# Fitting a minibinder to a chemotaxis methylesterase

How can a binder cover a greasy patch while satisfying the polar groups around it? That is the problem posed by this site on the chemotaxis response regulator protein-glutamate methylesterase from Burkholderiales. Leucine, isoleucine and methionine side chains lie beside acidic residues and hydroxyl groups, which are costly to bury without a partner.

Target sequence, possibly one domain of the protein: MGFRAYIVEDSVTIRDNLKEALKELADVEALGEADTEQEGKDWLLSHAEQWDIAIVDLFLREGSGLNVLEACRRRRPQQKMVVLSNHATREIRWRCAQLGADAVFDKSTEIDALMTWCRREQQRRATAGGVTEPGGAGARSGLH

Starting binder, 69 residues: PPSEEELERLMPEAARRVKRRLRRRGLTLDEDNPRARAALKIALIMVVSSDDPERAADEGVDFVVEALQ

Structure prediction before any mutation:
Amino acid sequence: MGFRAYIVEDSVTIRDNLKEALKELADVEALGEADTEQEGKDWLLSHAEQWDIAIVDLFLREGSGLNVLEACRRRRPQQKMVVLSNHATREIRWRCAQLGADAVFDKSTEIDALMTWCRREQQRRATAGGVTEPGGAGARSGLH
Amino acid sequence: PPSEEELERLMPEAARRVKRRLRRRGLTLDEDNPRARAALKIALIMVVSSDDPERAADEGVDFVVEALQ
């Protein structure tokens, strides 16, 4: 049971390559994508129970990924906002963190780290949840 | 960031840079294998997103090798 992602990225080429990599290398399935800030915000806010990770490019031809980040600042704890950007400078990383991003990755140097991060988050959720068993079996392990 | 038109020109060049480096290590990528194809796609994004495509190709090839081990 892999993570469900939404991608806010206006390059079809980048989007298509990223979707395949996420599926094959990180067990992340893309539910869809947005070309623009407004489309991204509308979908993410309207589908709050359906996505686990939003992968957002800051530099969109129409709008800004920073505004998508800000719009989703209040979200469920299990919903992760991740930035994937061409120039993830220290200042940009700081700004994204202030807007509630869970992680920031540079497209040219850190896409491998994005894949690792996704796998780690899936494992963290599976371990913290501990609820694959129905009913009474899970309560037993609480003695640790 | 490159336009979509620039990416159409840059992607084949990025693929050549990555595949050449794989060949120098004695490796050939099986592009019919979904995992191999996905690893290549990550390396291509790294190269076309970089101001230094030669360095990015080196790093991308390292990623491809690690991903397929």
């Amino acid at each position: 049971m892999g993570f469900r992602a939404y991608i806010v990225e206006d390059s079809v080429t980048i989007r298509d390559n990223l979707k395949e990599a996420l599926k094959e290398l990180a067990d992340v399935e893309a539910l869809g994508e947005a070309d623009t800030e407004q489309e991204g915000k509308d979908w993410l806010l309207s589908h709050a129970e359906q996505w686990d990770i939003a992968i957002v490019d800051l530099f969109l031809r129409e709008g800004s990924g920073l505004n998508v980040l800000e719009a989703c600042r209040r979200r469920r704890p299990q919903q992760k906002m991740v930035v994937l950007s061409n120039h993830a400078t220290r200042e940009i990383r700081w700004r994204c963190a202030q807007l509630g991003a869970d992680a920031v990755f540079d497209k040219s140097t850190e896409i491998d780290a994005l894949m690792t991060w996704c796998r780690r988050e899936q494992q963290r959720r599976a371990t913290a949840g501990g609820v694959t068993e129905p009913g009474g079996a899970g309560a037993r392990s609480g003695l640790h | 960031p490159p336009s979509e038109e620039e990416l159409e020109r840059l992607m084949p060049e990025a693929a050549r840079r990555v595949k050449r480096r794989l060949r120098r290590r004695g490796l050939t990528l099986d592009e019919d294998n979904p995992r191999a194809r996905a690893a290549l796609k990550i390396a291509l994004i790294m190269v076309v997103s970089s101001d230094d495509p030669e360095r990015a190709a080196d790093e991308g090839v390292d990623f491809v090798v690690e991903a397929l081990q």

Every structure and every change in binding described here is a prediction, not a measurement.

The binder has three helices. Helix 1 meets the target around Thr13, helix 2 runs across the hydrophobic patch, and helix 3 adds Phe63 against the target's Leu25 and Asp112. Each candidate is made from the running best and compared with it. Residues belong to the binder unless assigned to the target.

## 1. S49G

Q: What does S49G, in helix 2, do to the starting design?

A: Predicted binding is greatly reduced. Ser49 rests against the target's Lys107 and Ser108, and with glycine there is no reliable model of the complex. Glycine removes the side chain and loosens helices, and either effect could be responsible.

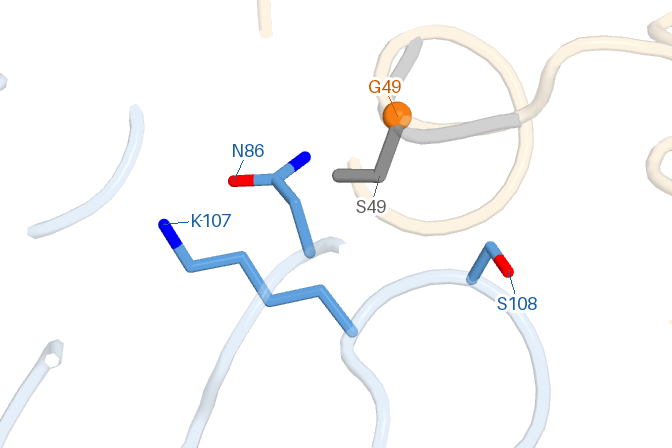
S49G laid onto the earlier pose near target Asn86, Lys107 and Ser108, with the old side chain gray, the new one orange and target residues blue. The close-ups each come from a single predicted structure, whose polar contacts are dashed; the text follows the consensus of the predictions, so the two can differ.

## 2. R21L

Q: How does R21L, in helix 1, fare?

A: Predicted binding is improved, and this becomes the running best. Neither Arg21 nor Leu21 keeps a steady contact with the target, so the interface does not explain the gain. Leucine may help the binder's own packing.

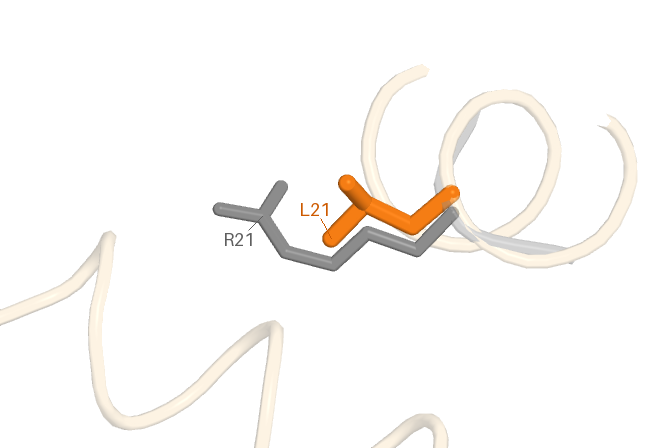
R21L, with no target residue close enough to draw.

## 3. M11N, A38Y, E59Y

Q: What follows from M11N, A38Y and E59Y, one in each helix?

A: Predicted binding is much weaker, with no dependable pose. Met11 normally lies against the target's Thr13 and Ala38 against its Glu24 and Leu25, while Glu59 only grazes its Ser108 and Thr109. Tyrosine may crowd position 38, but the mutations cannot be separated.

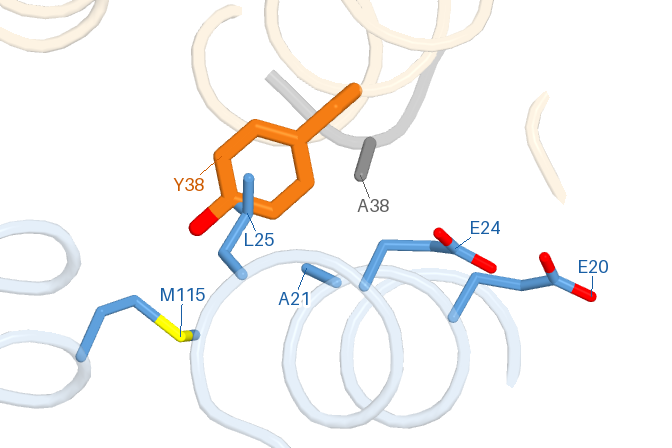
A38Y laid onto the earlier pose beside target Ala21, Glu24 and Leu25.

## 4. E4D, S49G

Q: What if E4D, in helix 1, accompanies S49G?

A: Again predicted binding is greatly reduced, and the pose is uncertain. Glu4 hydrogen-bonds to the target's Ser11 and Thr13 and to the backbone of its Val12 and Thr13. The shorter aspartate might not reach, but S49G alone already causes a large loss.

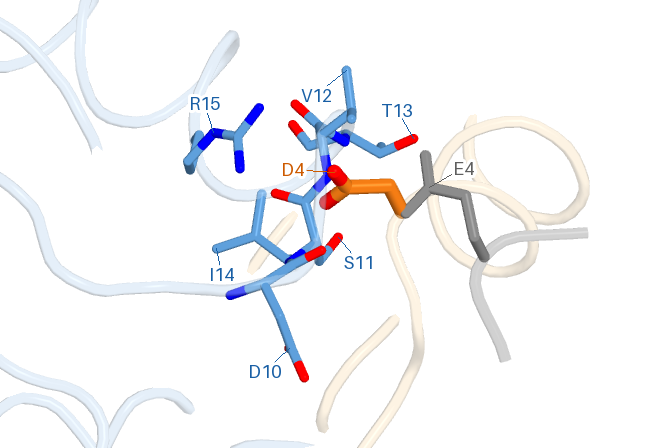
E4D laid onto the earlier pose near target Ser11, Val12 and Thr13.

## 5. E4R, R17K, M46F

Q: How do E4R and R17K in helix 1 combine with M46F in helix 2?

A: They leave predicted binding far weaker, with no trustworthy pose. Arginine cannot accept hydrogen bonds as Glu4 does, and a rigid ring replaces the flexible Met46 against the target's Ser108. Either could matter, while Arg17 has no steady contact to lose.

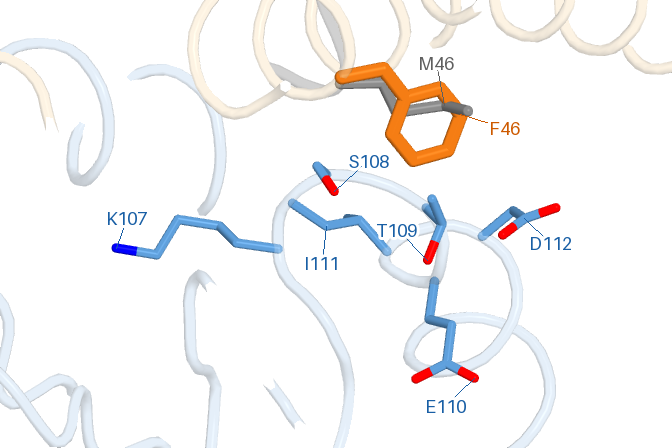
M46F near target Ser108, Thr109 and Ile111.

## 6. A39Q, I42W, E59M

Q: What about A39Q and I42W in helix 2, with E59M?

A: Predicted binding is sharply reduced, and the binder cannot be placed reliably. Ile42 nestles among the target's Ala21, Ile111 and Met115, where tryptophan is plausibly too large. Ala39 merely brushes the target's Leu25 and Glu59 is also peripheral, though neither mutation is cleared.

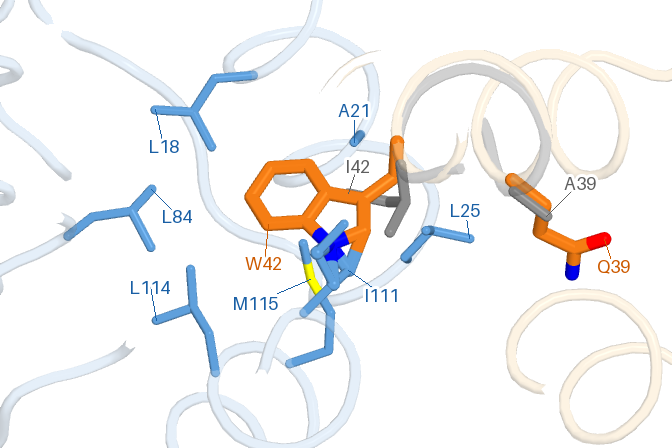
I42W and A39Q near target Ala21, Leu25, Ile111 and Met115.

## 7. P1I, M11A, S50T

Q: What comes of the loop mutations P1I and S50T, together with M11A?

A: The result is much weaker predicted binding and no convincing pose. Pro1 and Ser50 only skim the target's Asn86 and Ser108, respectively. Shortening Met11 would uncover the target's Thr13, a possible but unisolated cause.

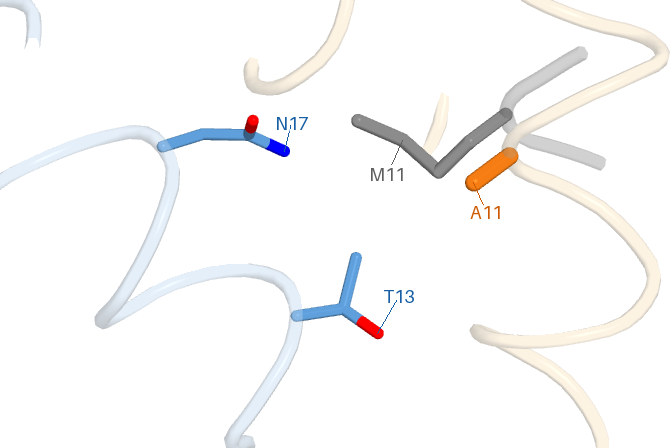
M11A beside target Thr13 and Asn17.

## 8. E8D, I42V, I45R

Q: How does the design respond to E8D in helix 1 with I42V and I45R in helix 2?

A: Predicted binding is reduced, and the binder shifts. Ile45 covers the target's Ile14, Asn17, Leu18 and Ile111, whereas Arg45 hydrogen-bonds to the backbone of its Lys107 and leans on its Ser108. Val42 keeps the target's Ile111 but trades its Ala21 and Met115 for Asp112. Position 8 has no steady contact either way.

Arg35 gains a hydrogen bond to the target's Glu24 backbone, but Glu4 loses its bonds to the target's Ser11 and backbone. The new contacts apparently fail to repay these losses and the thinner hydrophobic cover.

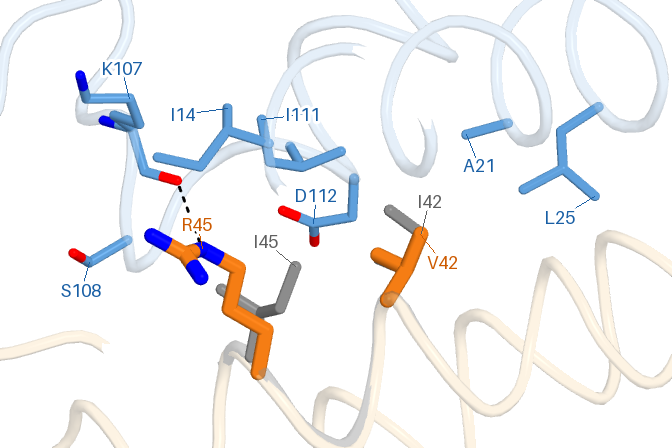
I45R and I42V near target Ile14, Lys107, Ser108 and Ile111, with the old binder laid onto the new pose.

## 9. E4Y, A38V, S50T

Q: Where do E4Y, A38V and S50T lead?

A: They lead to greatly reduced predicted binding, without a credible pose. Tyrosine removes the hydrogen-bonding carboxylate of Glu4, and valine adds a branch against the target's Glu24 and Leu25. Both are suspects, and S50T is not ruled out.

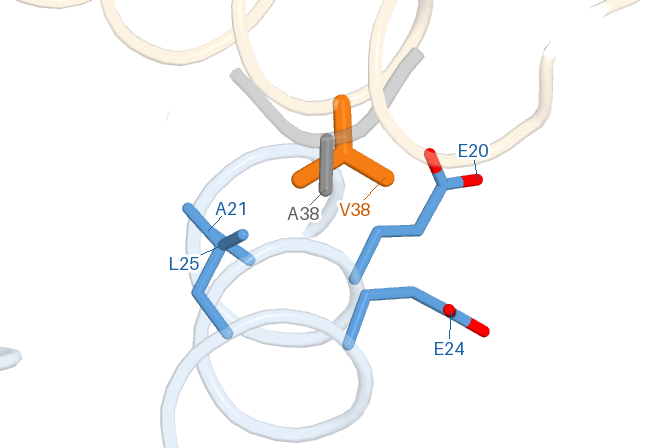
A38V beside target Ala21, Glu24 and Leu25.

## 10. P1G, K41L, V61A

Q: What happens with P1G at the N-terminus, K41L in helix 2 and V61A in helix 3?

A: Predicted binding is stronger, and all three mutations join the running best. Leu41 gives up the lysine's hydrogen bond to the target's Asn17 but still lies against its Asn17 and Glu20. Leucine may cover them without the cost of partly burying a charge. Position 1 still grazes the target's Asn86 and position 61 has no steady contact, yet either could share the credit.

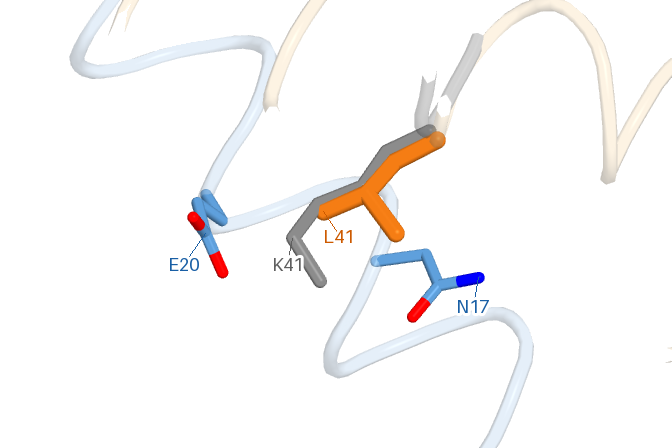
K41L beside target Asn17 and Glu20.

## 11. L7K, A38L, L41I

Q: What is the effect of L7K in helix 1 with A38L and L41I?

A: Predicted binding becomes far weaker, and no reliable pose emerges. Lysine puts a charge where Leu7 covers the target's Thr13 and Ile14. Position 38 also grows and position 41 branches nearer the backbone, so the cause is ambiguous.

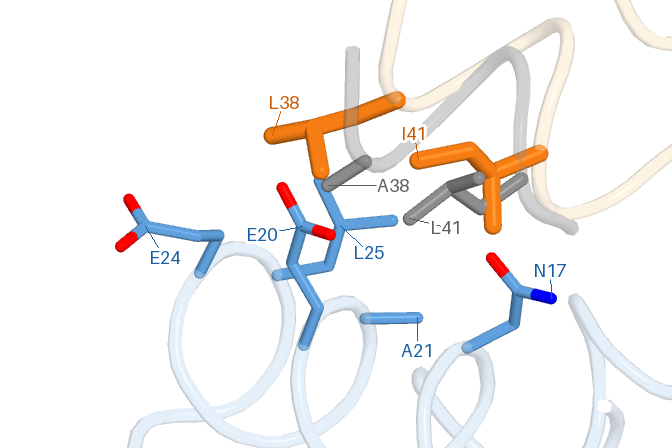
A38L and L41I near target Asn17, Glu20, Glu24 and Leu25.

## 12. R37K, E59D

Q: What do R37K in helix 2 and E59D in helix 3 bring?

A: Predicted binding is essentially unchanged, so the running best stays. Lys37 reproduces the arginine's packing and salt bridge with the target's Glu20, suggesting that either positive side chain serves. Asp59 drops the faint contact with the target's Ser108 and Thr109 at no evident cost.

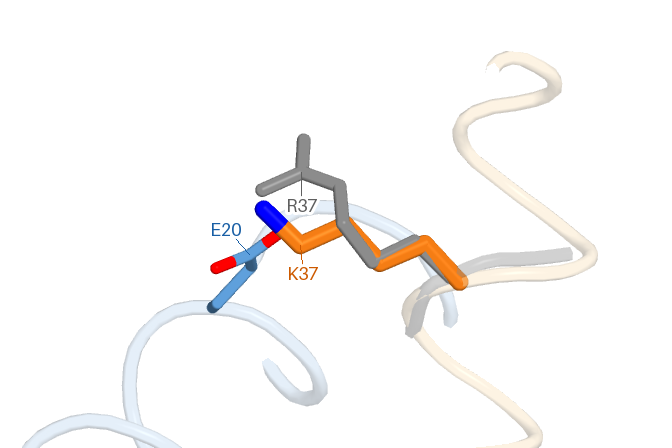
R37K beside target Glu20.

## 13. L7E, M11D, R35Q

Q: How do L7E and M11D fare alongside R35Q in helix 2?

A: Predicted binding is heavily reduced, with no dependable pose. Acids replace the hydrophobic side chains over the target's Thr13 and Ile14, where shedding their water would probably be costly. Glutamine also shortens the Arg35 side chain that rests on the target's Leu25.

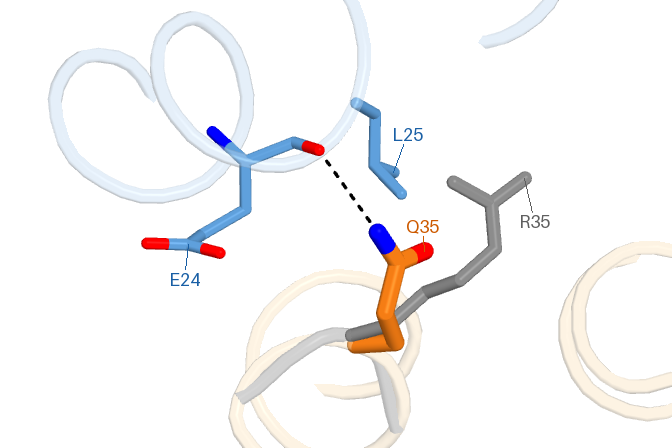
R35Q near target Glu24 and Leu25.

## 14. L7I, E8Q

Q: What about the helix 1 neighbors L7I and E8Q?

A: Together they improve predicted binding and are carried into the running best. Ile7 covers the target's Thr13 and Ile14 as leucine does, and Gln8 lightly touches its Thr13 where glutamate has no steady contact. A better fit or one less negative charge could explain the gain.

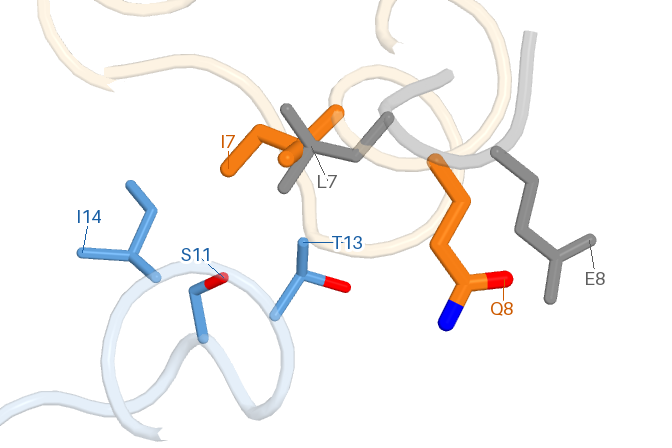
L7I and E8Q near target Ser11, Thr13 and Ile14.

## 15. E4L, A38G, L41K

Q: What results from E4L, A38G and L41K?

A: Predicted binding is much weaker. Leu4 lies against the target's Asp10, Ser11 and Arg61 but makes none of the glutamate's hydrogen bonds. Gly38 only skims the target's Ala21, Glu24 and Leu25, which alanine sits against. Lys41 meets the target's Asn17 and Glu20 without regaining its hydrogen bond, and Arg37 stops packing against that Glu20. The losses may add up.

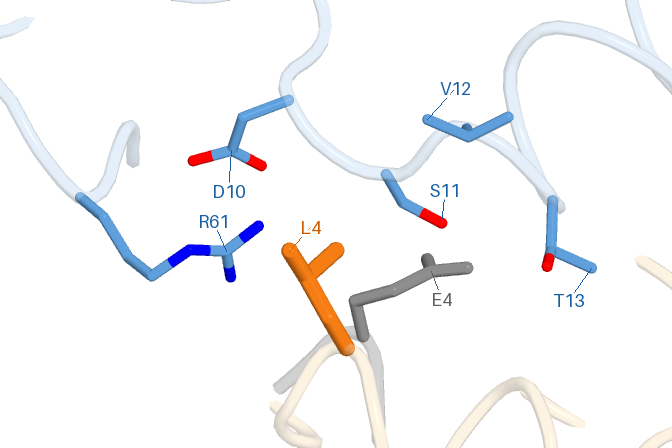
E4L near target Asp10, Ser11, Thr13 and Arg61.

## 16. M11I, L41Q

Q: How does M11I pair with L41Q?

A: The pair greatly reduces predicted binding. Ile11 still meets the target's Thr13, and Gln41 keeps the leucine's contacts while adding a hydrogen bond to the target's Glu20. Met46 gains the target's Thr109, and Arg37 loses its packing against the target's Glu20. These small changes hardly explain so large a loss, but an extra hydrogen bond clearly guarantees nothing.

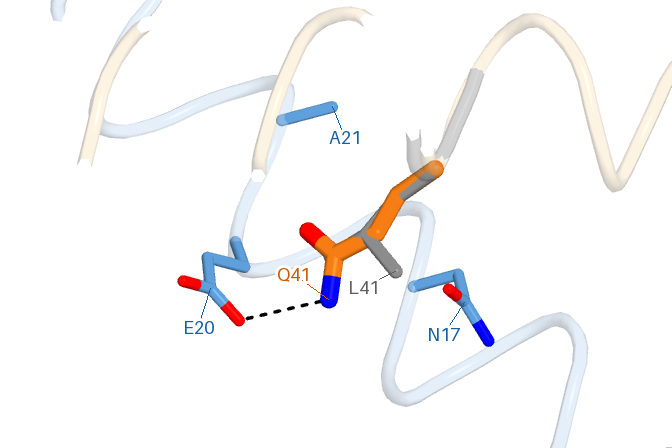
L41Q near target Asn17, Glu20 and Ala21.

## 17. A38F

Q: What does A38F do on its own?

A: It makes predicted binding far weaker and leaves no credible pose. Ala38 sits against the target's Ala21, Glu24 and Leu25, apparently with no room for a ring. Crowding may likewise contribute in the tyrosine, valine and leucine candidates.

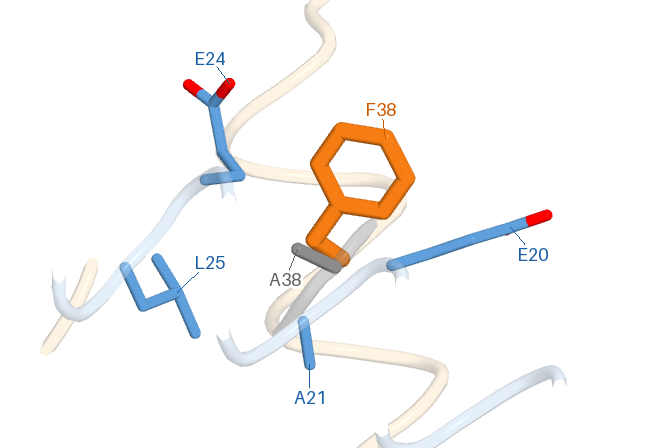
A38F beside target Ala21, Glu24 and Leu25.

## 18. A38S, L44I

Q: What happens when A38S joins L44I in helix 2?

A: Predicted binding is strongly reduced. Ser38 keeps the alanine's contacts, but its hydroxyl may be poorly satisfied there. Ile44 loses a slight touch on the target's Asn17. Ile45 no longer packs against the target's Leu18, nor Arg37 against its Glu20, although Met46 gains its Thr109. Either mutation could be unsettling the helix.

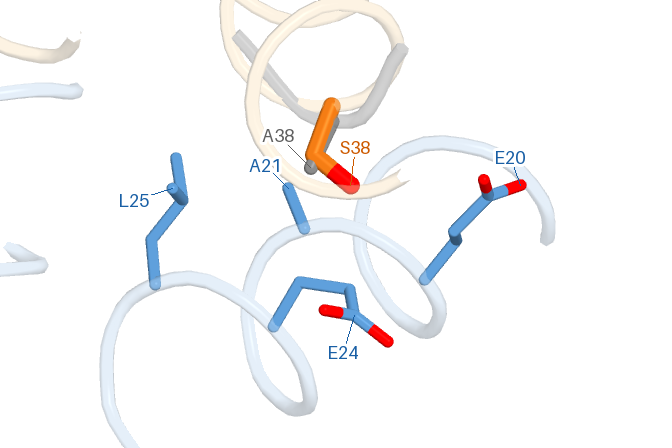
A38S near target Ala21, Glu24 and Leu25.

## 19. L41F, I42L

Q: How do the helix 2 neighbors L41F and I42L fare?

A: They give much weaker predicted binding. Phe41 retains the target's Asn17 and Glu20, Leu42 adds its Leu25 to the isoleucine's partners, and Met46 gains its Ile111. Only the packing of Arg37 against the target's Glu20 is lost. The contacts leave the size of the drop unexplained, though a poorer fit in shape is possible.

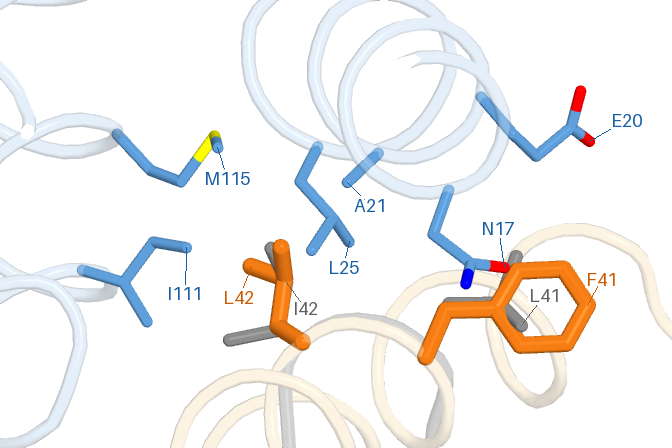
I42L and L41F near target Asn17, Glu20, Leu25 and Ile111.

## The overall best

Candidate 14 is the overall best, carrying P1G, L7I, E8Q, R21L, K41L and V61A. Its predicted binding is far stronger than the starting design's, and its interface is modelled with confidence.

Final binder: GPSEEEIQRLMPEAARRVKRLLRRRGLTLDEDNPRARAALLIALIMVVSSDDPERAADEGADFVVEALQ

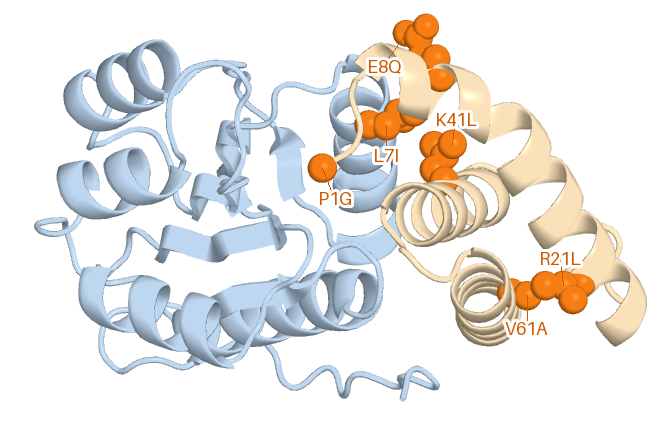
The final complex, with the target pale blue, the binder pale orange and side chains that differ from the start as orange spheres.

## What this target wants

The predictions favor a close-fitting helix 2, with Ile42 and Ile45 over the target's Ile14, Leu18, Ala21, Ile111 and Met115. They favor alanine at 38, leucine at 41 and serine at 49, with arginine or lysine at 37 to pair with the target's Glu20. Met46 and Phe63 complete this face, though Phe63 is never varied.

On helix 1, they favor Glu4 hydrogen-bonding to the target's Ser11, Val12 and Thr13, with hydrophobic Ile7 and Met11 alongside and neutral Gln8 at the edge. Leu21 helps without steadily touching the target.

The clearest things to avoid, each tested alone, are phenylalanine at 38 and glycine at 49. Combined mutations also argue, less firmly, against replacing Glu4 or Met11, putting charges at 7 or 45, reshaping Ile42, or using any other tested residue at 38. Throughout, the predictions appear to reward fit more than added bulk or extra contacts.